A nanobody against the helical surface of SdhE

The nanobody covers a mostly helical surface of the FAD assembly factor SdhE from Arthrobacter. One stretch offers a tryptophan among leucines and basic side chains, and another presents a tyrosine, an aspartate and a histidine before turning into a hydrophobic loop. All structures and outcomes here are computed predictions, untested by experiment.

Target sequence: MEASHLDKQRKLTWLAIRTADLNLQDVWVRYFSLAGSVDEYELDAYLHGLIVLPPLECDLIAEAVNELIDEIPPLPRAPYRADLST

Starting nanobody: QLQLVESGGGLVQAGGSLRLSCTASGSYEAMGWFRQGPGKEREFVAYISRTFGGPYYADSVKGRFTISRDNAKNTLYLQMNSLKSEDTAVYYCAAAYIEGVLLSNVWGKGTRVTVSS

This is the structural model for those sequences.
Amino acid sequence: MEASHLDKQRKLTWLAIRTADLNLQDVWVRYFSLAGSVDEYELDAYLHGLIVLPPLECDLIAEAVNELIDEIPPLPRAPYRADLST
Amino acid sequence: QLQLVESGGGLVQAGGSLRLSCTASGSYEAMGWFRQGPGKEREFVAYISRTFGGPYYADSVKGRFTISRDNAKNTLYLQMNSLKSEDTAVYYCAAAYIEGVLLSNVWGKGTRVTVSS
């Protein structure tokens, strides 16, 4: 059960990174700034499902990814006619 | 689904050399070698990936082991030189590949390497 949740976390973290078109080096730098102790190759191997990391490190990686996602500028929105008056 | 075929294990004297092979049946995002010694947990040896490139090596094998590729054969090699008794282990090839929208992994059955003194 818990191992299944860890692998699901890994898969969805990778999907978030790829969907948001994040640079893996930027993810690692952010993760390091959150006091992560895993190096770049271990982060890469974890995301590829080749190694297992402690749950705390996995959560720090997720936090790093989510912080980067939150920094993506919103897409421009189409204006209503009323927004262009005056 | 991706399949891995590995070979090259055997008995070798300390100081000797051995080359492991791992052939993938299709495209992969990362591939590497891991090992499990008697009574020990599986440990990282070396790998490459499309994302960071590589090659990356565990400290215990740096300078002695080398990963190389033959893209025509879709094969990853691990050249092991200056082998030591502590290198005795079952060596596993592992790969990550895209399956649908997710990144899946697969492991080989392993090939035994025994280093005698």
């Amino acid at each position: 059960m818990e191992a299944s949740h860890l692998d699901k976390q890994r898969k969805l973290t990778w999907l978030a990174i790829r969907t948001a078109d994040l640079n893996l080096q930027d993810v690692w730098v952010r993760y390091f700034s959150l006091a992560g102790s895993v190096d770049e190759y271990e982060l890469d191997a974890y995301l590829h499902g080749l190694i297992v990391l402690p749950p705390l490190e996995c959560d720090l990686i997720a936090e790093a990814v989510n912080e980067l996602i939150d920094e993506i500028p919103p897409l421009p929105r189409a204006p209503y006619r009323a927004d262009l008056s005056t | 689904q991706l399949q891995l075929v590995e070979s090259g294990g055997g008995l070798v004297q300390a100081g000797g050399s051995l080359r492991l092979s791992c052939t993938a049946s299709g495209s992969y995002e990362a591939m590497g070698w891991f090992r499990q010694g008697p009574g020990k947990e599986r440990e990282f040896v070396a790998y490459i990936s499309r994302t960071f490139g590589g090659p990356y090596y565990a400290d215990s094998v740096k300078g002695r082991f080398t990963i190389s590729r033959d893209n025509a054969k879709n094969t990853l090699y691990l050249q092991m030189n200056s082998l030591k008794s502590e290198d005795t282990a079952v060596y596993y090839c592992a790969a990550a590949y895209i399956e649908g929208v997710l990144l899946s992994n697969v492991w080989g059955k392993g090939t035994r390497v025994t280093v005698s003194s």

Numbering runs sequentially along each chain, without an antibody scheme. Every swap is in the binder, and each mutant is built on and compared with the working design, the best so far.

Y47G+Y56F alters two tyrosines. Y47 hydrogen-bonds to target D44 and lies against A45 and L50, while Y56 touches target Y41. The predicted interface is likely worse than that of the starting design. The mutant cannot be placed reliably, so losing the Y47 side chain is only a plausible cause.

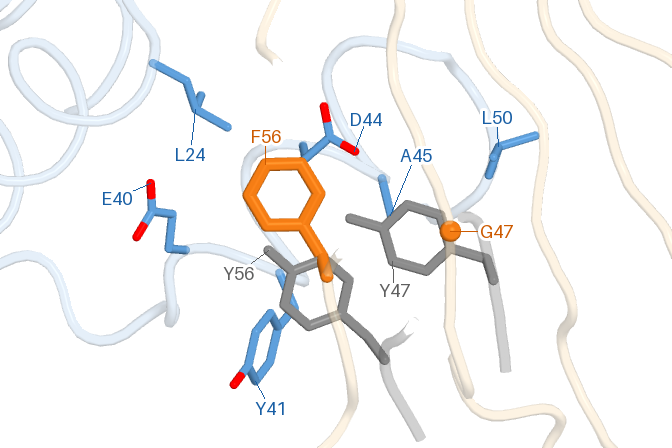
Y47G+Y56F near target Y41, D44, A45 and L50, with old side chains gray, new ones orange and target residues blue. These views use one predicted model apiece and draw its polar contacts as dashes; the text counts only contacts that most of the models share.

F52L replaces a ring that touches target L24, Q25, E40 and D44. Carrying it, the binder is greatly improved in predicted binding. Leucine gives up target Q25, keeps the others and adds Y41, suggesting that a smaller, branched hydrophobe fits this spot better. F52L joins the working design.

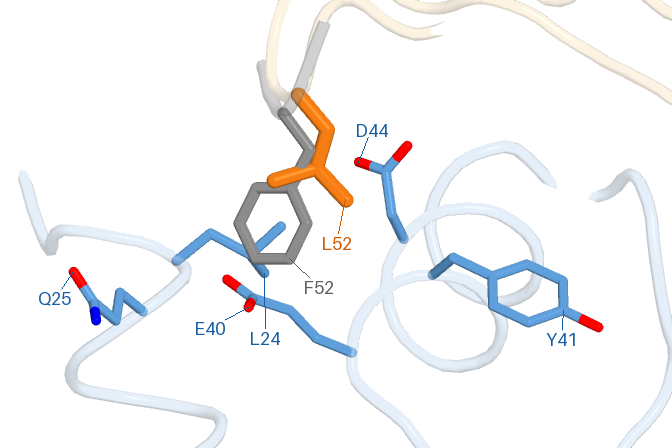
F52L beside target L24, Q25, E40, Y41 and D44.

L52D+L103Q changes that leucine and L103, which rests against target W14 and H48 and hydrogen-bonds through its backbone to R10. The mutant is expected to bind far less strongly than the working design. No dependable arrangement emerges, but both swaps sacrifice hydrophobic surface, and aspartate may be repelled by target E40 and D44.

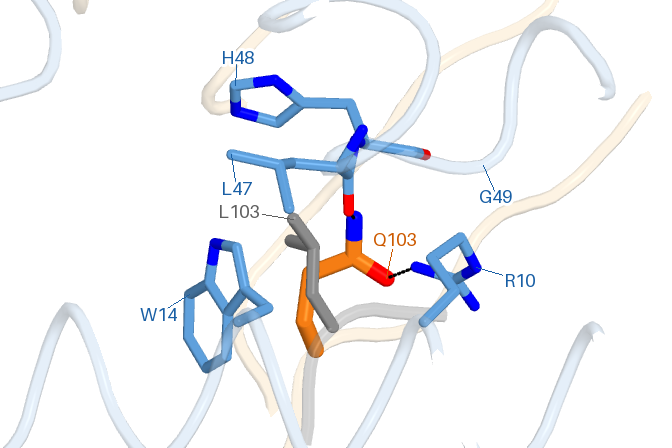
L103Q beside target R10, W14 and H48.

In Y28T+N105S, the tyrosine has no lasting target contact, and the asparagine hydrogen-bonds to the backbone of target G49. The modelled interface is likely better than the working design's. S105 keeps that bond, T28 remains uninvolved, and binder Y47 trades a hydrogen bond to the target's Y41 backbone for one to H48. The benefit may be indirect, and both swaps are carried forward.

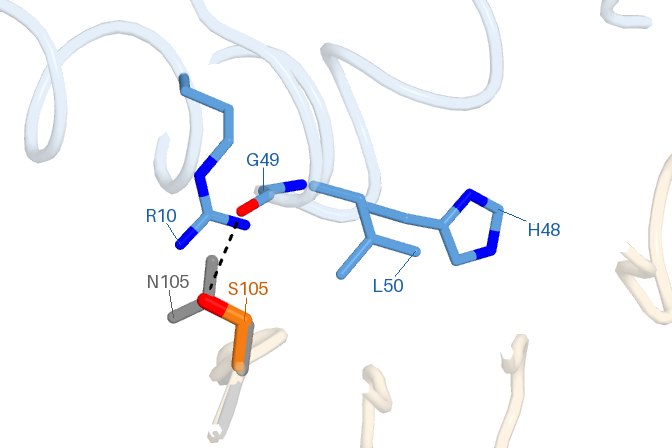
N105S beside target R10, H48, G49 and L50.

S49N+Y56M replaces a serine hydrogen-bonded to target D44 and the tyrosine against target Y41. With these swaps, predicted binding is severely impaired. Both new residues keep those contacts, but binder F44 loses target Y41 and binder T51 loses target L24, perhaps because the surrounding surface shifts.

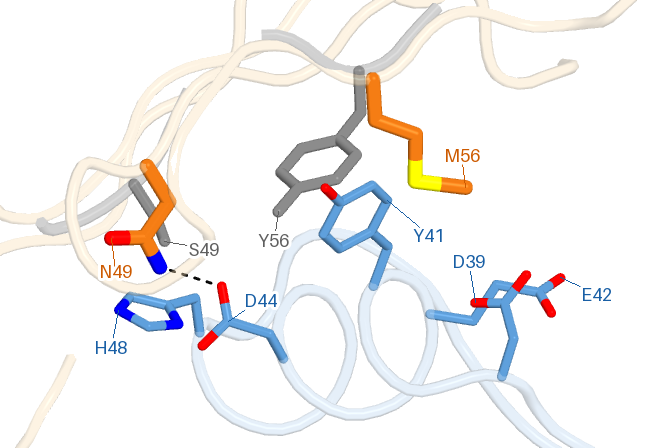
S49N+Y56M near target Y41, D44 and H48.

S49N+L52Y changes the same D44-bonded serine along with the leucine touching target L24, E40, Y41 and D44. This mutant is predicted to bind much more weakly than the working design. N49 holds the bond, but Y52 reaches only target L24, which binder T51 loses. Added bulk at either position could be responsible.

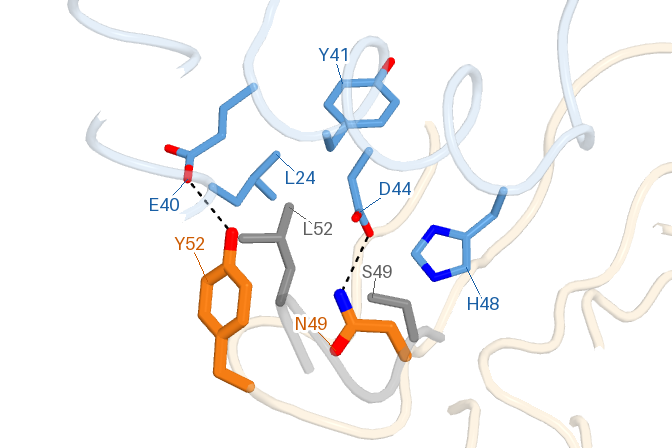
S49N+L52Y near target L24, E40, Y41 and D44.

S49R+L52T revisits these two neighbours of target D44. The computed interface is likely far worse than the working design's. Arginine forms a salt bridge with D44, yet T52 has no stable contact, and binder Y47 and T51 lose their links to target H48 and L24, respectively. The charge pair apparently cannot repay those losses.

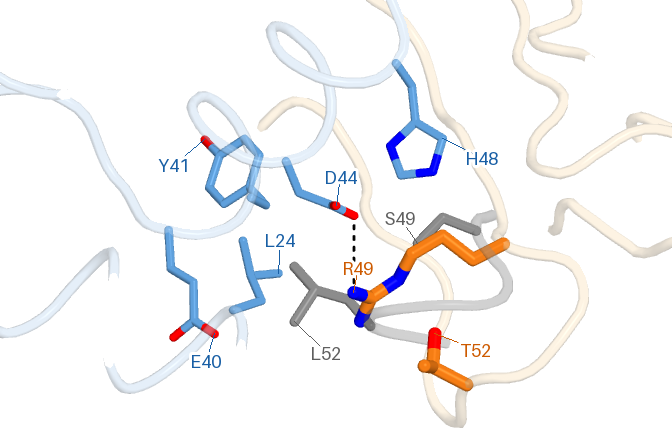
S49R+L52T near target L24, D44 and H48.

E29T+T51I replaces a glutamate that grazes target H48 and a threonine against target L24. Carrying both, the binder is strongly impaired in modelled binding. T29 hydrogen-bonds to H48, I51 touches L24 and H48, and binder V101 gains target L15. These added contacts do not explain the decline.

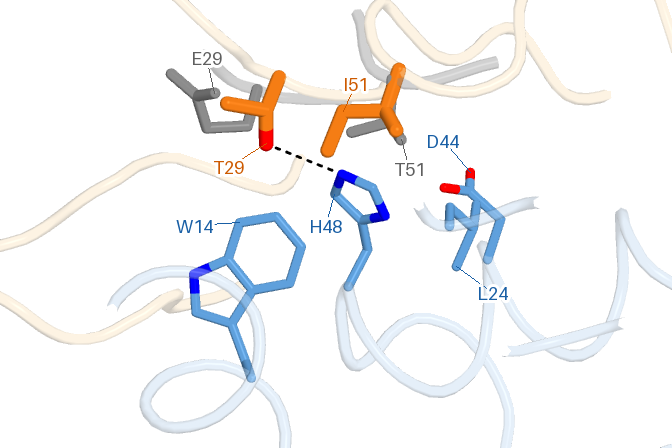
E29T+T51I near target W14, L24, D44 and H48.

A95I+V101K alters two marginal contacts, A95 with target L50 and V101 with target W14 and L15. The mutant is expected to bind less strongly than the working design. Both contacts stay faint and reveal no cause, though crowding at 95 or a positive charge near target R18 might contribute.

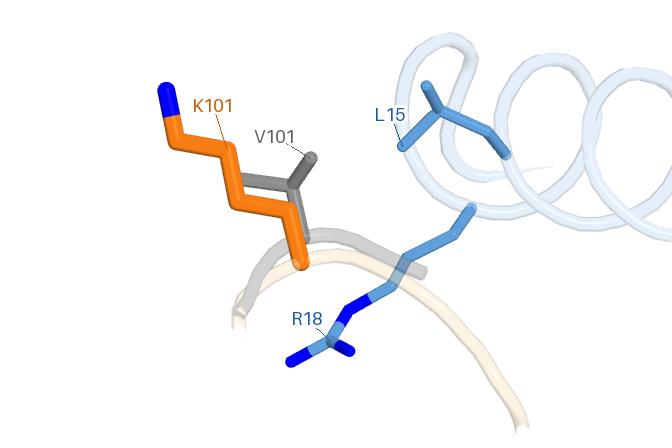
V101K beside target L15 and R18.

S49I+L52T removes the serine hydroxyl bonded to target D44 and shortens the leucine spanning target L24, E40, Y41 and D44. Its predicted interface is likely much poorer than the working design's. I49 touches target D44, A45, H48 and L50, while T52 retains only Y41 and D44. Binder T51 gains a hydrogen bond to D44, but binder Y47 loses D44 altogether and F44 leaves target Y41, suggesting a disruptive rearrangement.

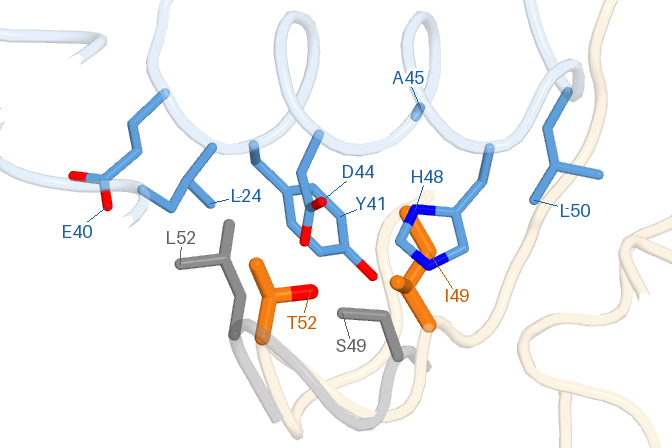
S49I+L52T near target Y41, D44, A45, H48 and L50.

S49R changes only the serine bonded to target D44. With this swap alone, computed binding is heavily impaired. The salt bridge forms, but binder T51 and L52 both lose target L24, and L52 also loses target E40. A larger residue at 49 probably pushes its neighbours off the target, which would fit every swap tried there.

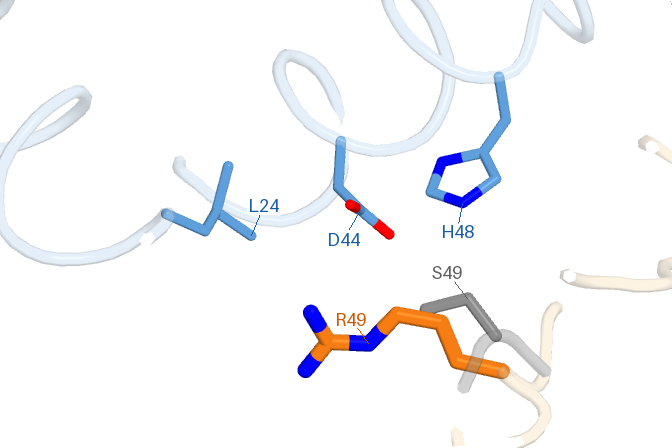
S49R beside target L24, D44 and H48.

L102W+S104Y replaces a leucine lying on target K11 and L15 and a serine that skims target R10 and K11. The mutant is predicted to bind more strongly than the working design. W102 covers target K11, L12 and L15, and Y104 settles against K11. The broad rings probably bury more of this helix, including the lysine's hydrocarbon stem. Both swaps are kept, their separate contributions unknown.

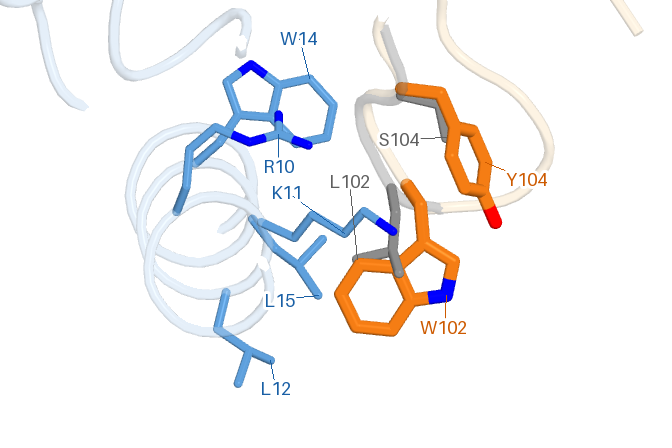
L102W+S104Y near target R10, K11, L12 and L15.

A96F+I98Y enlarges residues that touch target H48 and W14, respectively. The modelled interface is likely far worse than that of the working design. The complex is too uncertain to assign contacts, though one or both rings may lack room.

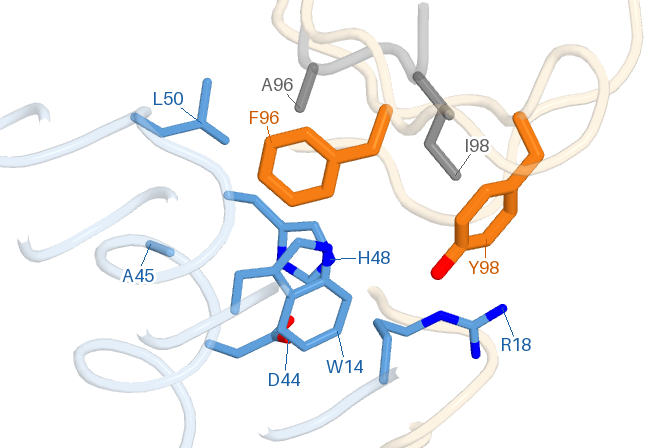
A96F+I98Y near target W14, R18 and H48.

V101G removes a side chain that only brushes target W14 and L15. Carrying it, the binder is essentially unchanged in predicted binding. Glycine lightly contacts those residues and target R18, so the side chain seems to contribute little. The working design keeps valine.

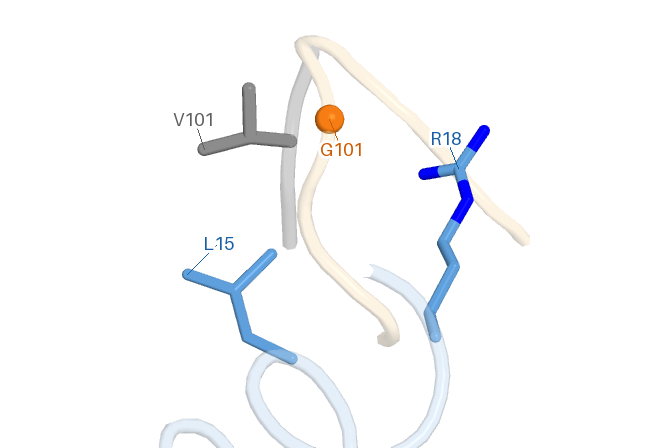
V101G beside target L15 and R18.

A30L+L103I alters two residues against target H48, with L103 also touching target W14 and bonding to R10. The mutant is expected to bind far less strongly than the working design. L30 adds target L50, and I103 keeps its packing but loses the backbone bond. Binder Y47 gives up target L50 and moves its hydrogen bond from H48 to the Y41 backbone, hinting at altered packing around the histidine.

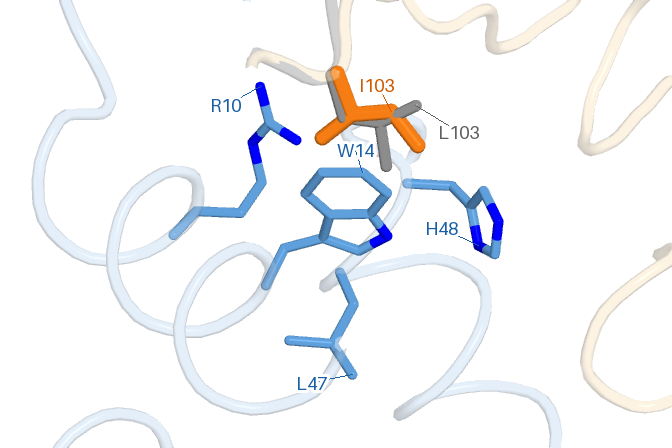
L103I beside target R10, W14, L47 and H48.

A96S adds a hydroxyl to the alanine touching target H48. The computed interface is likely about equal to the working design's. S96 gains a hydrogen bond to H48 as binder Y47 loses its own, so the changes may cancel. Alanine stays.

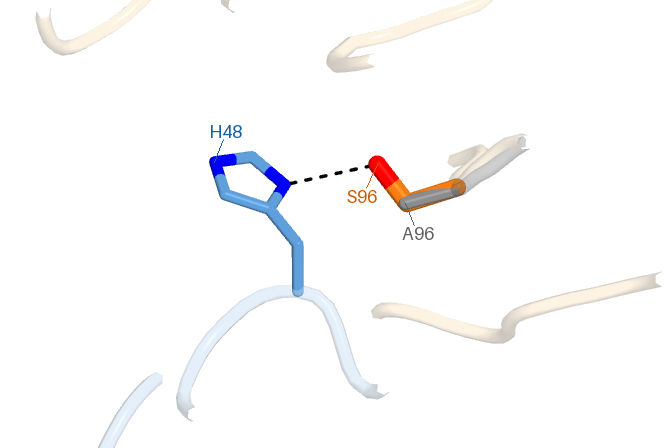
A96S beside target H48.

The highest-ranked design carries Y28T+F52L+L102W+S104Y+N105S. Its interface is confidently modelled, and it is predicted to bind far better than the start.

Final sequence: QLQLVESGGGLVQAGGSLRLSCTASGSTEAMGWFRQGPGKEREFVAYISRTLGGPYYADSVKGRFTISRDNAKNTLYLQMNSLKSEDTAVYYCAAAYIEGVWLYSVWGKGTRVTVSS

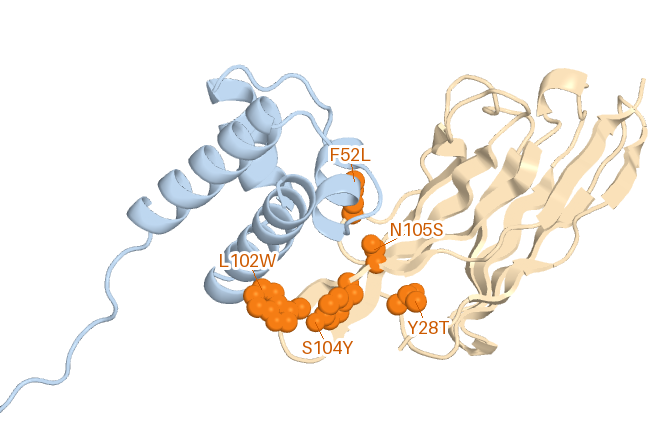
The final complex, with the target pale blue, the binder pale orange and side chains that differ from the start as orange spheres.

The predictions favor a closely fitted centre around target D44 and H48. Binder Y47 hydrogen-bonds to both, a small serine at 49 bonds to D44, and alanines at 30 and 96 sit against H48, with serine tolerated at 96. Beside them, leucine is the preferred residue tried at 52, joining T51 on target L24. Binder F44 and Y56 meet target Y41, and binder F34 covers target L50 and I51.

Along the target helix bearing K11 and W14, the predictions favor the binder's aromatic pair W102 and Y104, with hydrophobic I98 and L103 retained. S105, favored together with T28, bonds to the target's G49 backbone, while binder position 101 tolerates glycine. The clearest thing to avoid is enlarging position 49. Paired swaps also argue against polar residues at 52, replacing L103, and adding bulk near target H48. A new salt bridge or hydrogen bond is no assurance of better predicted binding, especially when neighbouring contacts are lost.